The target, an outer membrane protein, offers a binder a long helical surface with a split personality. A greasy stripe runs along it, from I58, I62 and L65 through V69, M72 and V76 to L79, V83 and M86. Charged residues crowd its edges: acids such as E57, E73, E84 and E87, and bases such as K61 and K90. A binder has to cover the stripe without stranding its own charges or meeting like with like.

Structures and outcomes alike are computed here: each verdict on binding comes from a predicted interface score, and nothing was measured.

Target sequence: MKKIILAALLALSCSAQATEFYTDTLAKRITDAGNTDMLDAYKQGLERAKAKKEAAEIEVKIAELQVAVSKMEQQVIILTNAVEEMEKNK

The binder is a small helical protein that meets the target mainly through its first and last helices.

Starting binder, the first parent sequence: SIEEIFERIEEIADEFRDDLVDKLGEDEDFAEEIGLGELLEELDEAREEQDELYEENKDNPKIAVEVLEAYIGIIMDRIDALLEKIEEQ

In silico complex, binder last:
């Protein structure tokens, strides 16, 4: 029995166990990091959804302002016509 | 954009004001009856206030759109008030 080969097999077995133990520890760390990553992703998704909602609400108000500006422009025309009719009757 | 809306409001307000001066200012008796000088002074003061509010808040879209909504309302109220006085004649 060659002591070097036995030592190498033991070292490989220890490396396999260390790998298995490290893999189990790594799986727990990945799970914890995954939960943190999932929570962060959820928070980022919620923040993006909130920002998207706020942006959409502002876009609606901008469209409402454009309609209001058009209505105001129409009212100025109505006023101009009313003044012209008043002057015509003088 | 919000800035484009502001510029359009200013254009319309300028046209409205110029029309008031040019068309109604020539009829001094009617201008006095409707309080044209008072209306122009109130309009100028309100516009100056809204210009300040807009400049202070133009980088905040939520507040800027509210300022412009109020600005339009002020101009519309003046137009409607004047239309009512003209219809009374």
């Amino acid at each position: 029995m060659k002591k070097i080969i036995l030592a190498a097999l033991l070292a490989l077995s220890c490396s396999a166990q260390a790998t298995e133990f490290y893999t189990d520890t790594l799986a727990k760390r990945i799970t914890d990091a995954g939960n943190t990553d999932m929570l962060d992703a959820y928070k980022q998704g919620l923040e993006r959804a909130k920002a998207k909602k706020e942006a959409a609400e502002i876009e609606v108000k901008i469209a409402e302002l454009q309609v209001a500006v058009s209505k105001m422009e129409q009212q100025v025309i109505i006023l101009t016509n009313a003044v012209e009719e008043m002057e015509k009757n003088k | 954009s919000i800035e484009e809306i502001f510029e359009r409001i200013e254009e319309i307000a300028d046209e409205f004001r110029d029309d008031l001066v040019d068309k109604l200012g020539e009829d001094e008796d009617f201008a006095e009856e409707i309080g044209l000088g008072e209306l122009l002074e109130e309009l100028d003061e309100a516009r100056e206030e809204q210009d300040e509010l807009y400049e202070e808040n133009k980088d905040n879209p939520k507040i800027a759109v509210e300022v412009l909504e109020a600005y339009i309302g002020i101009i519309m109220d003046r137009i409607d008030a004047l239309l009512e006085k003209i219809e009374e004649q």

## Positions 12, 24 and 27

The first mutant combined I to M at position 12, L to Y at position 24 and D to E at position 27. In the parent sequence, I12 packed against the target's M72 and E73, L24 covered V83, and D27, in a loop, formed a salt bridge with K90. Binding strength for this variant was predicted to be far lower than for the parent sequence, which stayed in place. The model settled on no reliable placement, so there were no new contacts to read. Since M12 is still greasy and E27 still acidic, simple chemistry doesn't explain the size of the drop.

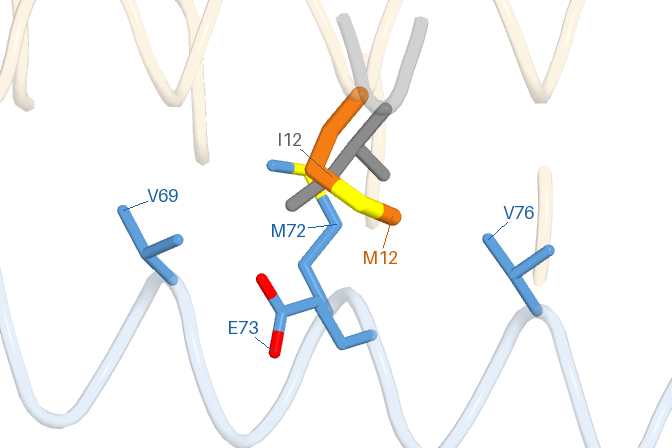
Close-up of I to M at position 12, with the old side chain in gray, the new one in orange and the target's V69, M72, E73 and V76 in blue. Here and below, any dashes link polar atoms that lie close in one sampled model; the text goes by what most predictions agree on, which may be fewer bonds.

## Positions 16, 83 and 86

Next came F to W at position 16 in helix 1, with L to I at 83 and I to D at 86, both in helix 4. F16 had packed on L79, L83 on I78 and L79, and I86 had only grazed L79, A82 and V83. As a result of these mutations, predicted affinity decreased sharply, and the parent sequence was kept. No dependable pose emerged. One likely contributor is D86, which puts a negative charge beside greasy target residues.

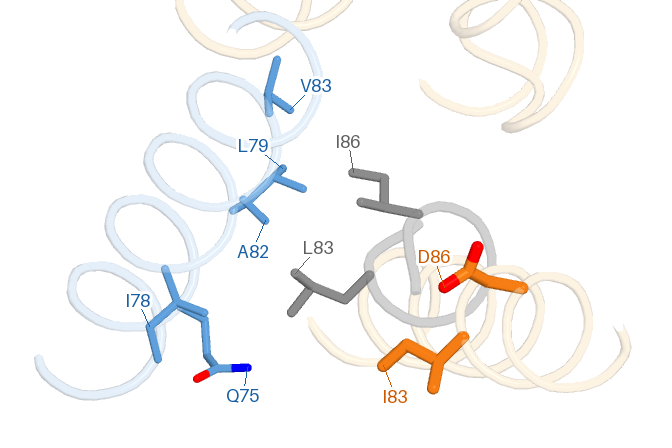
Close-up of L to I at 83 and I to D at 86, laid onto the earlier design's pose, near the target's Q75, I78, L79, A82 and V83.

## Positions 20, 23 and 72

This mutant carried L to M at position 20, K to R at 23 and I to A at 72. L20 had no steady contact, K23 lay against T80, and I72, in the middle of helix 4, packed on A68, V69 and M72. The modelled affinity flag read down, a plain loss, so the parent sequence stood. M20 now reached L79, and R23 packed on V83 and paired with E87. But A72 kept only a faint touch on M72, and the binder's I5 let go of I62. The small alanine probably left too little greasy surface, though the mutations weren't separated.

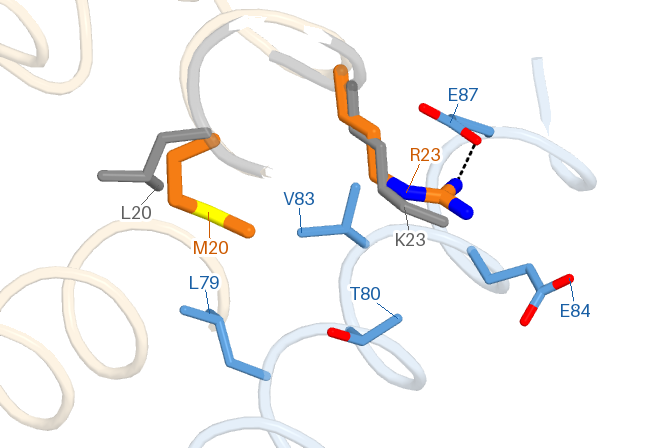
Close-up of K to R at 23 and L to M at 20, near the target's L79, T80, V83, E84 and E87.

## Positions 12, 23 and 79

Here the mutations were I to W at position 12, K to Y at 23 and I to Q at 79. I12 had packed on M72 and E73, K23 on T80, and I79, in helix 4, on Q75. The variant's grip on the target was predicted to be much looser than before, and the parent sequence remained. Q79 gained a hydrogen bond to Q75 and touched L79, while Y23 moved to V83. W12 kept M72 but lost E73. Nearby, I9 lost M72, D19 its hydrogen bond to T80, and L68 its hold on L65. The bulky tryptophan may have disturbed its neighbors.

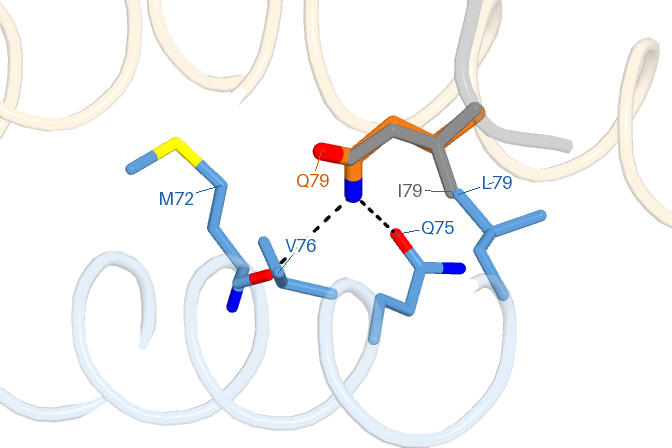
Close-up of I to Q at position 79, near the target's M72, Q75, V76 and L79.

## Positions 27, 62, 82 and 83

Four mutations came together: D to A at position 27, K to M at 62, L to A at 82 and L to M at 83. D27 had bridged to K90, K62 had brushed I58, L82 had packed on L79, and L83 on I78 and L79. Binding strength seemed far lower than for the parent sequence, by the model's estimate, and nothing was carried forward. The new pose was too uncertain to interpret. Losing the negative charge opposite K90 may have hurt, but D to E had kept that charge in another losing mutant.

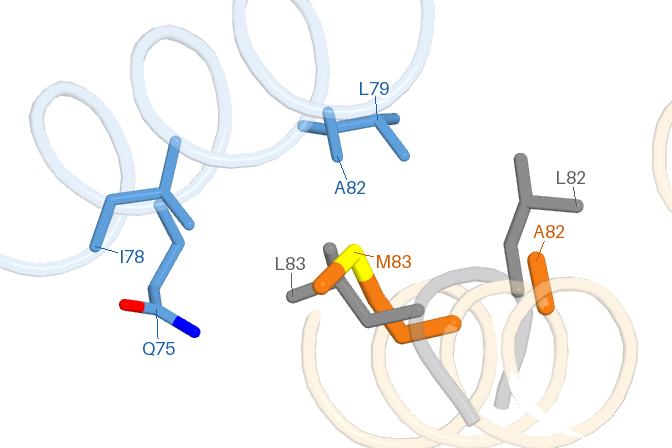
Close-up of L to M at 83 and L to A at 82, laid onto the earlier design's pose, near the target's Q75, I78, L79 and A82.

## Positions 27, 68, 69 and 83

This mutant joined D to T at position 27, L to I at 68, E to L at 69 and L to F at 83. D27 had its salt bridge with K90, L68 packed on L65, E69 skimmed the same leucine, and L83 covered I78 and L79. As a result, predicted affinity fell by a large margin, leaving the parent sequence unchanged. No trustworthy contacts could be drawn from the model. F83 is larger than leucine and may fit poorly, but that remains a guess among four changes.

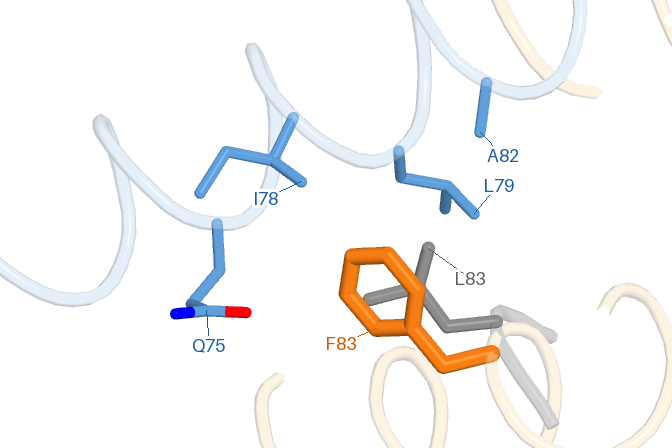
Close-up of L to F at position 83, near the target's Q75, I78, L79 and A82.

## Positions 12, 30 and 72

The trio was I to R at position 12, F to I at 30 and I to L at 72. I12 had rested on M72 and E73, F30, in helix 2, on M86, and I72 on A68, V69 and M72. The expected-affinity flag was down again, and steeply, so the parent sequence held its place. The interface couldn't be placed with confidence. R12 sets a charge beside greasy M72, a plausible cost, though E73 is close enough to complicate that reading.

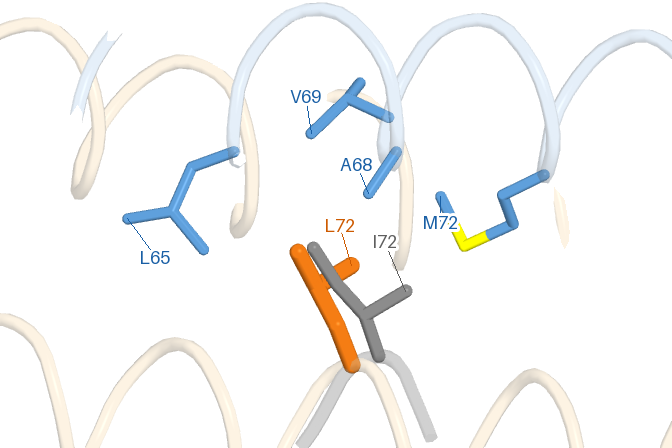
Close-up of I to L at position 72, near the target's L65, A68, V69 and M72.

## Positions 12, 23, 34 and 76

Now the set was I to F at position 12, K to Q at 23, I to N at 34 and M to I at 76. I12 had touched M72 and E73, K23 T80, and M76 M72 and Q75; I34, in helix 2, had no steady contact. The mutant's modelled grip was far looser than before, and the parent sequence was retained. F12 did add V76 to its contacts. Yet Q23 only skimmed V83 and E87, I76 lost Q75, D19 lost its hydrogen bond to T80, and L24 came off V83. As with tryptophan, a bulky aromatic at 12 may have unsettled the residues around it.

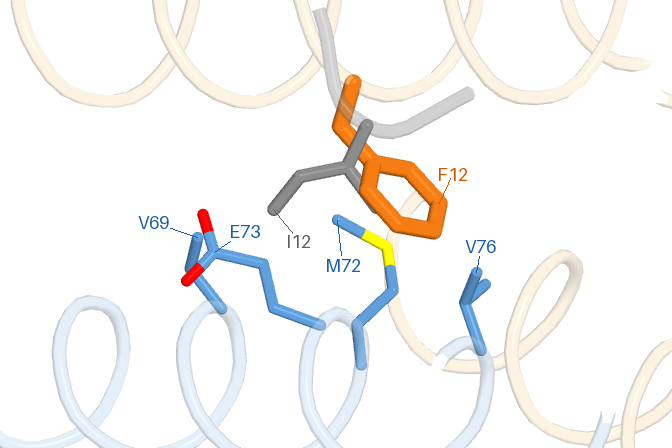
Close-up of I to F at position 12, near the target's V69, M72, E73 and V76.

## Positions 8, 9, 75 and 76

This mutant had R to K at position 8, I to L at 9, I to Q at 75 and M to W at 76. R8 had packed on V69 and paired with E73, I9 had covered V69 and M72, I75 had sat on M72, and M76 on M72 and Q75. Predicted binding strength was far below that of the parent sequence, which went forward untouched. The model gave no firm pose. Polar Q75 on the binder, in place of a greasy residue facing M72, is one probable liability.

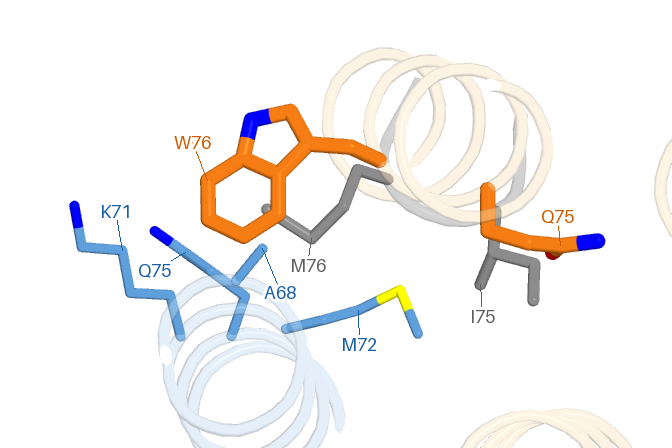
Close-up of M to W at 76 and I to Q at 75, near the target's A68, K71, M72 and Q75.

## Positions 27, 69 and 75

D to F at position 27, E to L at 69 and I to T at 75 were tried together. D27 had held K90 by a salt bridge, E69 had lightly met L65, and I75 had packed on M72. As a result of the three mutations, affinity was predicted to decrease greatly, and the parent sequence stayed. Again, no contacts could be assigned. T75 is smaller and more polar than isoleucine, which probably suits M72 less well.

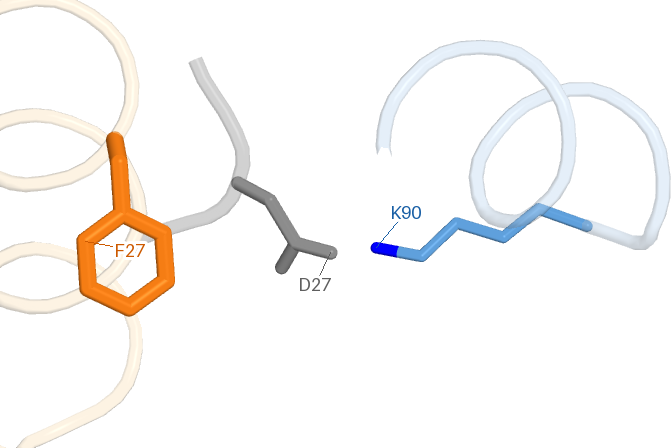
Close-up of D to F at position 27, laid onto the earlier design's pose, near the target's K90.

## Positions 8, 20, 27 and 72

The next mutant held R to K at position 8, L to E at 20, D to Y at 27 and I to P at 72. R8 had paired with E73 and packed on V69, D27 had paired with K90, and I72 had spanned A68, V69 and M72; L20 had no steady contact. The computed affinity flag came back strongly down, and the parent sequence was kept. No settled pose was available. Proline tends to break helices, so P72 in the middle of helix 4 is a likely source of trouble.

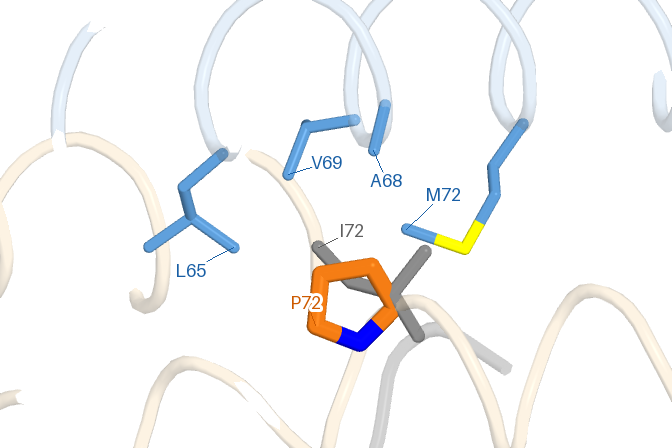
Close-up of I to P at position 72, near the target's L65, A68, V69 and M72.

## Positions 9, 12, 72 and 76

Four greasy residues changed to other greasy ones: I to V at position 9, I to M at 12, I to V at 72 and M to F at 76. All four had packed on M72; I9 and I72 also met V69, I72 met A68, I12 met E73, and M76 met Q75. The model expected a much looser grip than before, so the parent sequence survived. It offered no pose to compare. Polarity can't be the reason here, and the contacts don't supply another.

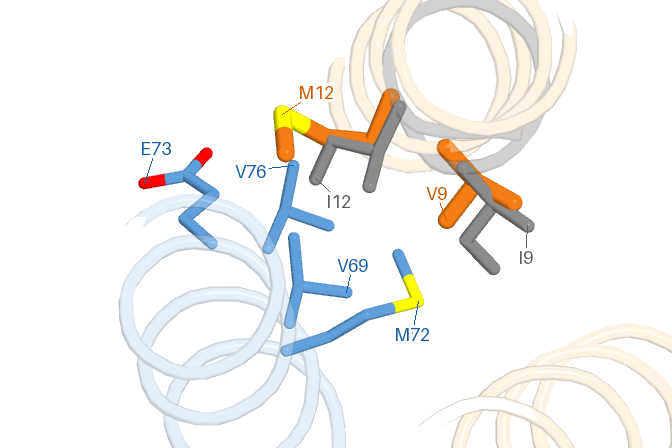
Close-up of I to M at 12 and I to V at 9, near the target's V69, M72, E73 and V76.

## Positions 2, 5, 27 and 83

This combination was I to F at position 2, I to Q at 5, D to F at 27 and L to M at 83. I2 had packed on I62, I5 on I62, L65 and Q66, D27 had bridged to K90, and L83 had covered I78 and L79. Binding strength was predicted to be far lower than for the parent sequence, which was left as it was. The new arrangement couldn't be resolved. Q5 is polar where I62 and L65 offer grease, a likely mismatch.

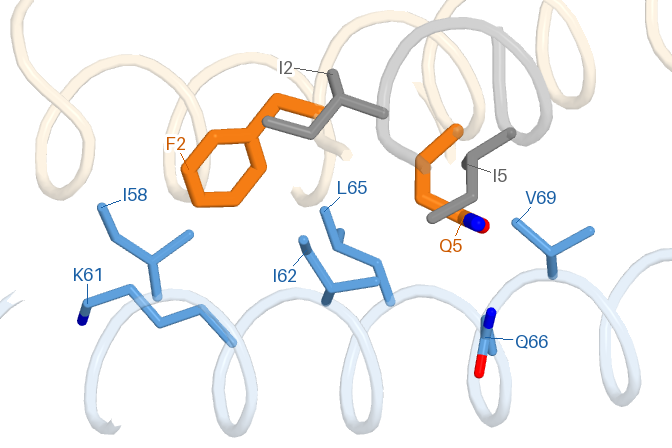
Close-up of I to Q at 5 and I to F at 2, near the target's I58, K61, I62, L65, Q66 and V69.

## Positions 5, 8, 23 and 65

I to M at position 5, R to K at 8, K to Y at 23 and V to A at 65 made up this mutant. I5 had touched I62, L65 and Q66, R8 V69 and E73, K23 T80, and V65, in helix 4, K61 and L65. As a result, predicted affinity decreased, plainly but not drastically, and the parent sequence stayed. Y23's side chain gained a hydrogen bond to the backbone of T80, and the binder's K62 and E69 found salt bridges with E57 and K61. Against that, M5 lost I62, K8 barely met V69 and E73, and A65 lost K61. The weakened hold of K8 on E73 probably mattered.

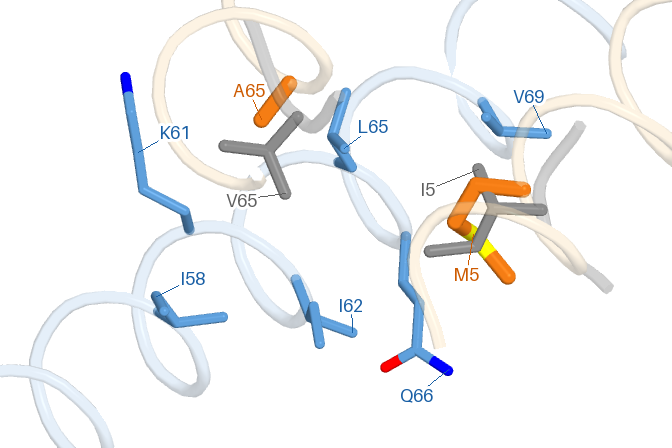
Close-up of I to M at 5 and V to A at 65, near the target's I58, K61, I62, L65, Q66 and V69.

## Positions 5, 12, 23 and 62

Here I to L at position 5, I to T at 12, K to R at 23 and K to R at 62 were combined. I5 had packed on I62, L65 and Q66, I12 on M72 and E73, and K23 on T80, while K62 had only brushed I58. The modelled affinity flag read up, a plain gain, and all four mutations were carried into a new parent sequence. L5 gave up I62 but reached V69, T12 added V76, R62 packed on I58, and R23 met V83 and paired with E84. That pairing of opposite charges may have helped, but K to R at 23 had also appeared in a losing mutant, so it can't take the credit alone.

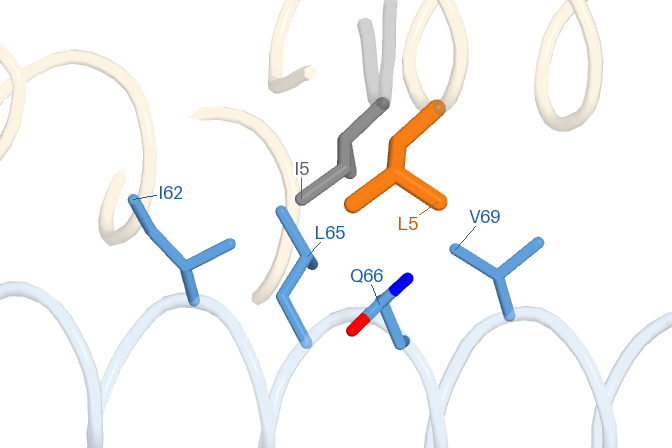
Close-up of I to L at position 5, near the target's I62, L65, Q66 and V69.

## Positions 19, 51 and 82

Built on that new parent sequence, this mutant had D to I at position 19, D to S at 51 and L to V at 82. D19, in helix 1, had packed on T80 and hydrogen-bonded to it, L82 had packed on L79, and D51, in helix 3, had no steady contact. The variant's grip was predicted to be tighter than before, again a plain gain, so all three mutations joined the parent sequence. I19 packed on both L79 and T80, while V82 now barely reached L79. Swapping a charge for a greasy side chain beside L79 is a likely benefit, though the three changes weren't tested apart.

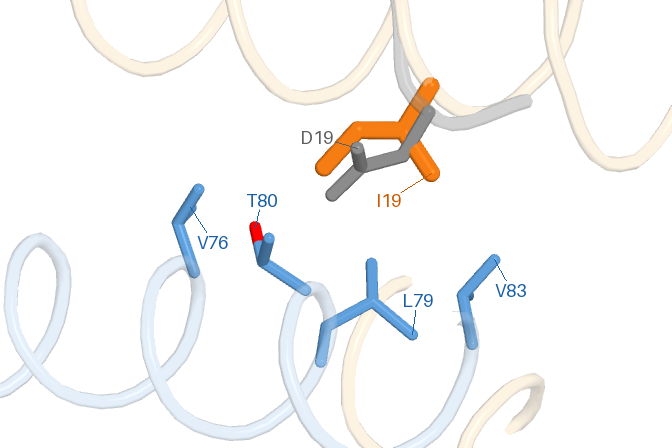
Close-up of D to I at position 19, near the target's V76, L79, T80 and V83.

## Positions 2, 23, 24 and 68

From the updated parent sequence came I to R at position 2, R to E at 23, L to V at 24 and L to N at 68. I2 had packed on I62, R23 had packed on V83 and paired with E87, L24 had also covered V83, and L68 had sat on L65. Binding strength seemed far lower than for the parent sequence, by prediction, and none of the four was kept. No reliable pose came back. E23 would put a negative charge near E84 and E87, so repulsion is a reasonable suspect.

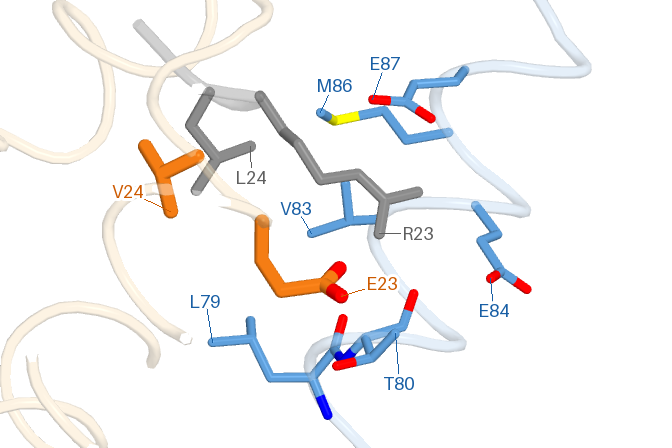
Close-up of R to E at 23 and L to V at 24, laid onto the earlier design's pose, near the target's L79, T80, V83, E84, M86 and E87.

## The best design, and what this target wants

The best predicted design was the parent sequence that entered that last comparison. It differs from the starting binder at positions 5, 12, 19, 23, 51, 62 and 82.

Final binder: SIEELFERIEETADEFRDILVDRLGEDEDFAEEIGLGELLEELDEAREEQSELYEENKDNPRIAVEVLEAYIGIIMDRIDAVLEKIEEQ

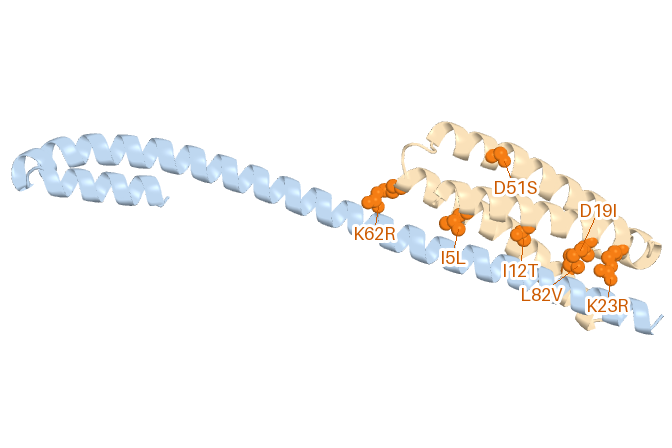
The whole final complex, with the target in pale blue, the binder in pale orange and the side chains that differ from the start as orange spheres.

The predictions favor a binder that lays two helices along the target's greasy stripe. From helix 1, I2, L5, I9, F16, I19 and L24 cover I62 through V83; from helix 4, V65, L68, I72, I75, M76 and L83 cover K61 through L79. These positions call for greasy side chains of suitable size. At 72, alanine, leucine, valine and proline all appeared in losing mutants, as did isoleucine, methionine and phenylalanine at 83. Polar replacements at 5, 68 and 75 fared no better.

Position 12 is more forgiving of polarity: threonine sat in a winning set, while tryptophan, phenylalanine, methionine and arginine sat in losing ones. Position 82 accepted valine in a winning set, even with less contact.

Around the stripe, charges should find their opposites. Arginine suits position 8, facing E73, and position 23, near E84 and E87, although at 23 it featured in both a gain and a loss. Aspartate at 27 pairs with K90, and every replacement there, even glutamate, came in a losing mutant.

What the predictions advise against is acid near E84 and E87, charge or polarity against the greasy stripe, and proline within helix 4. Because mutations always arrived in groups, these are leanings for each position, not proofs.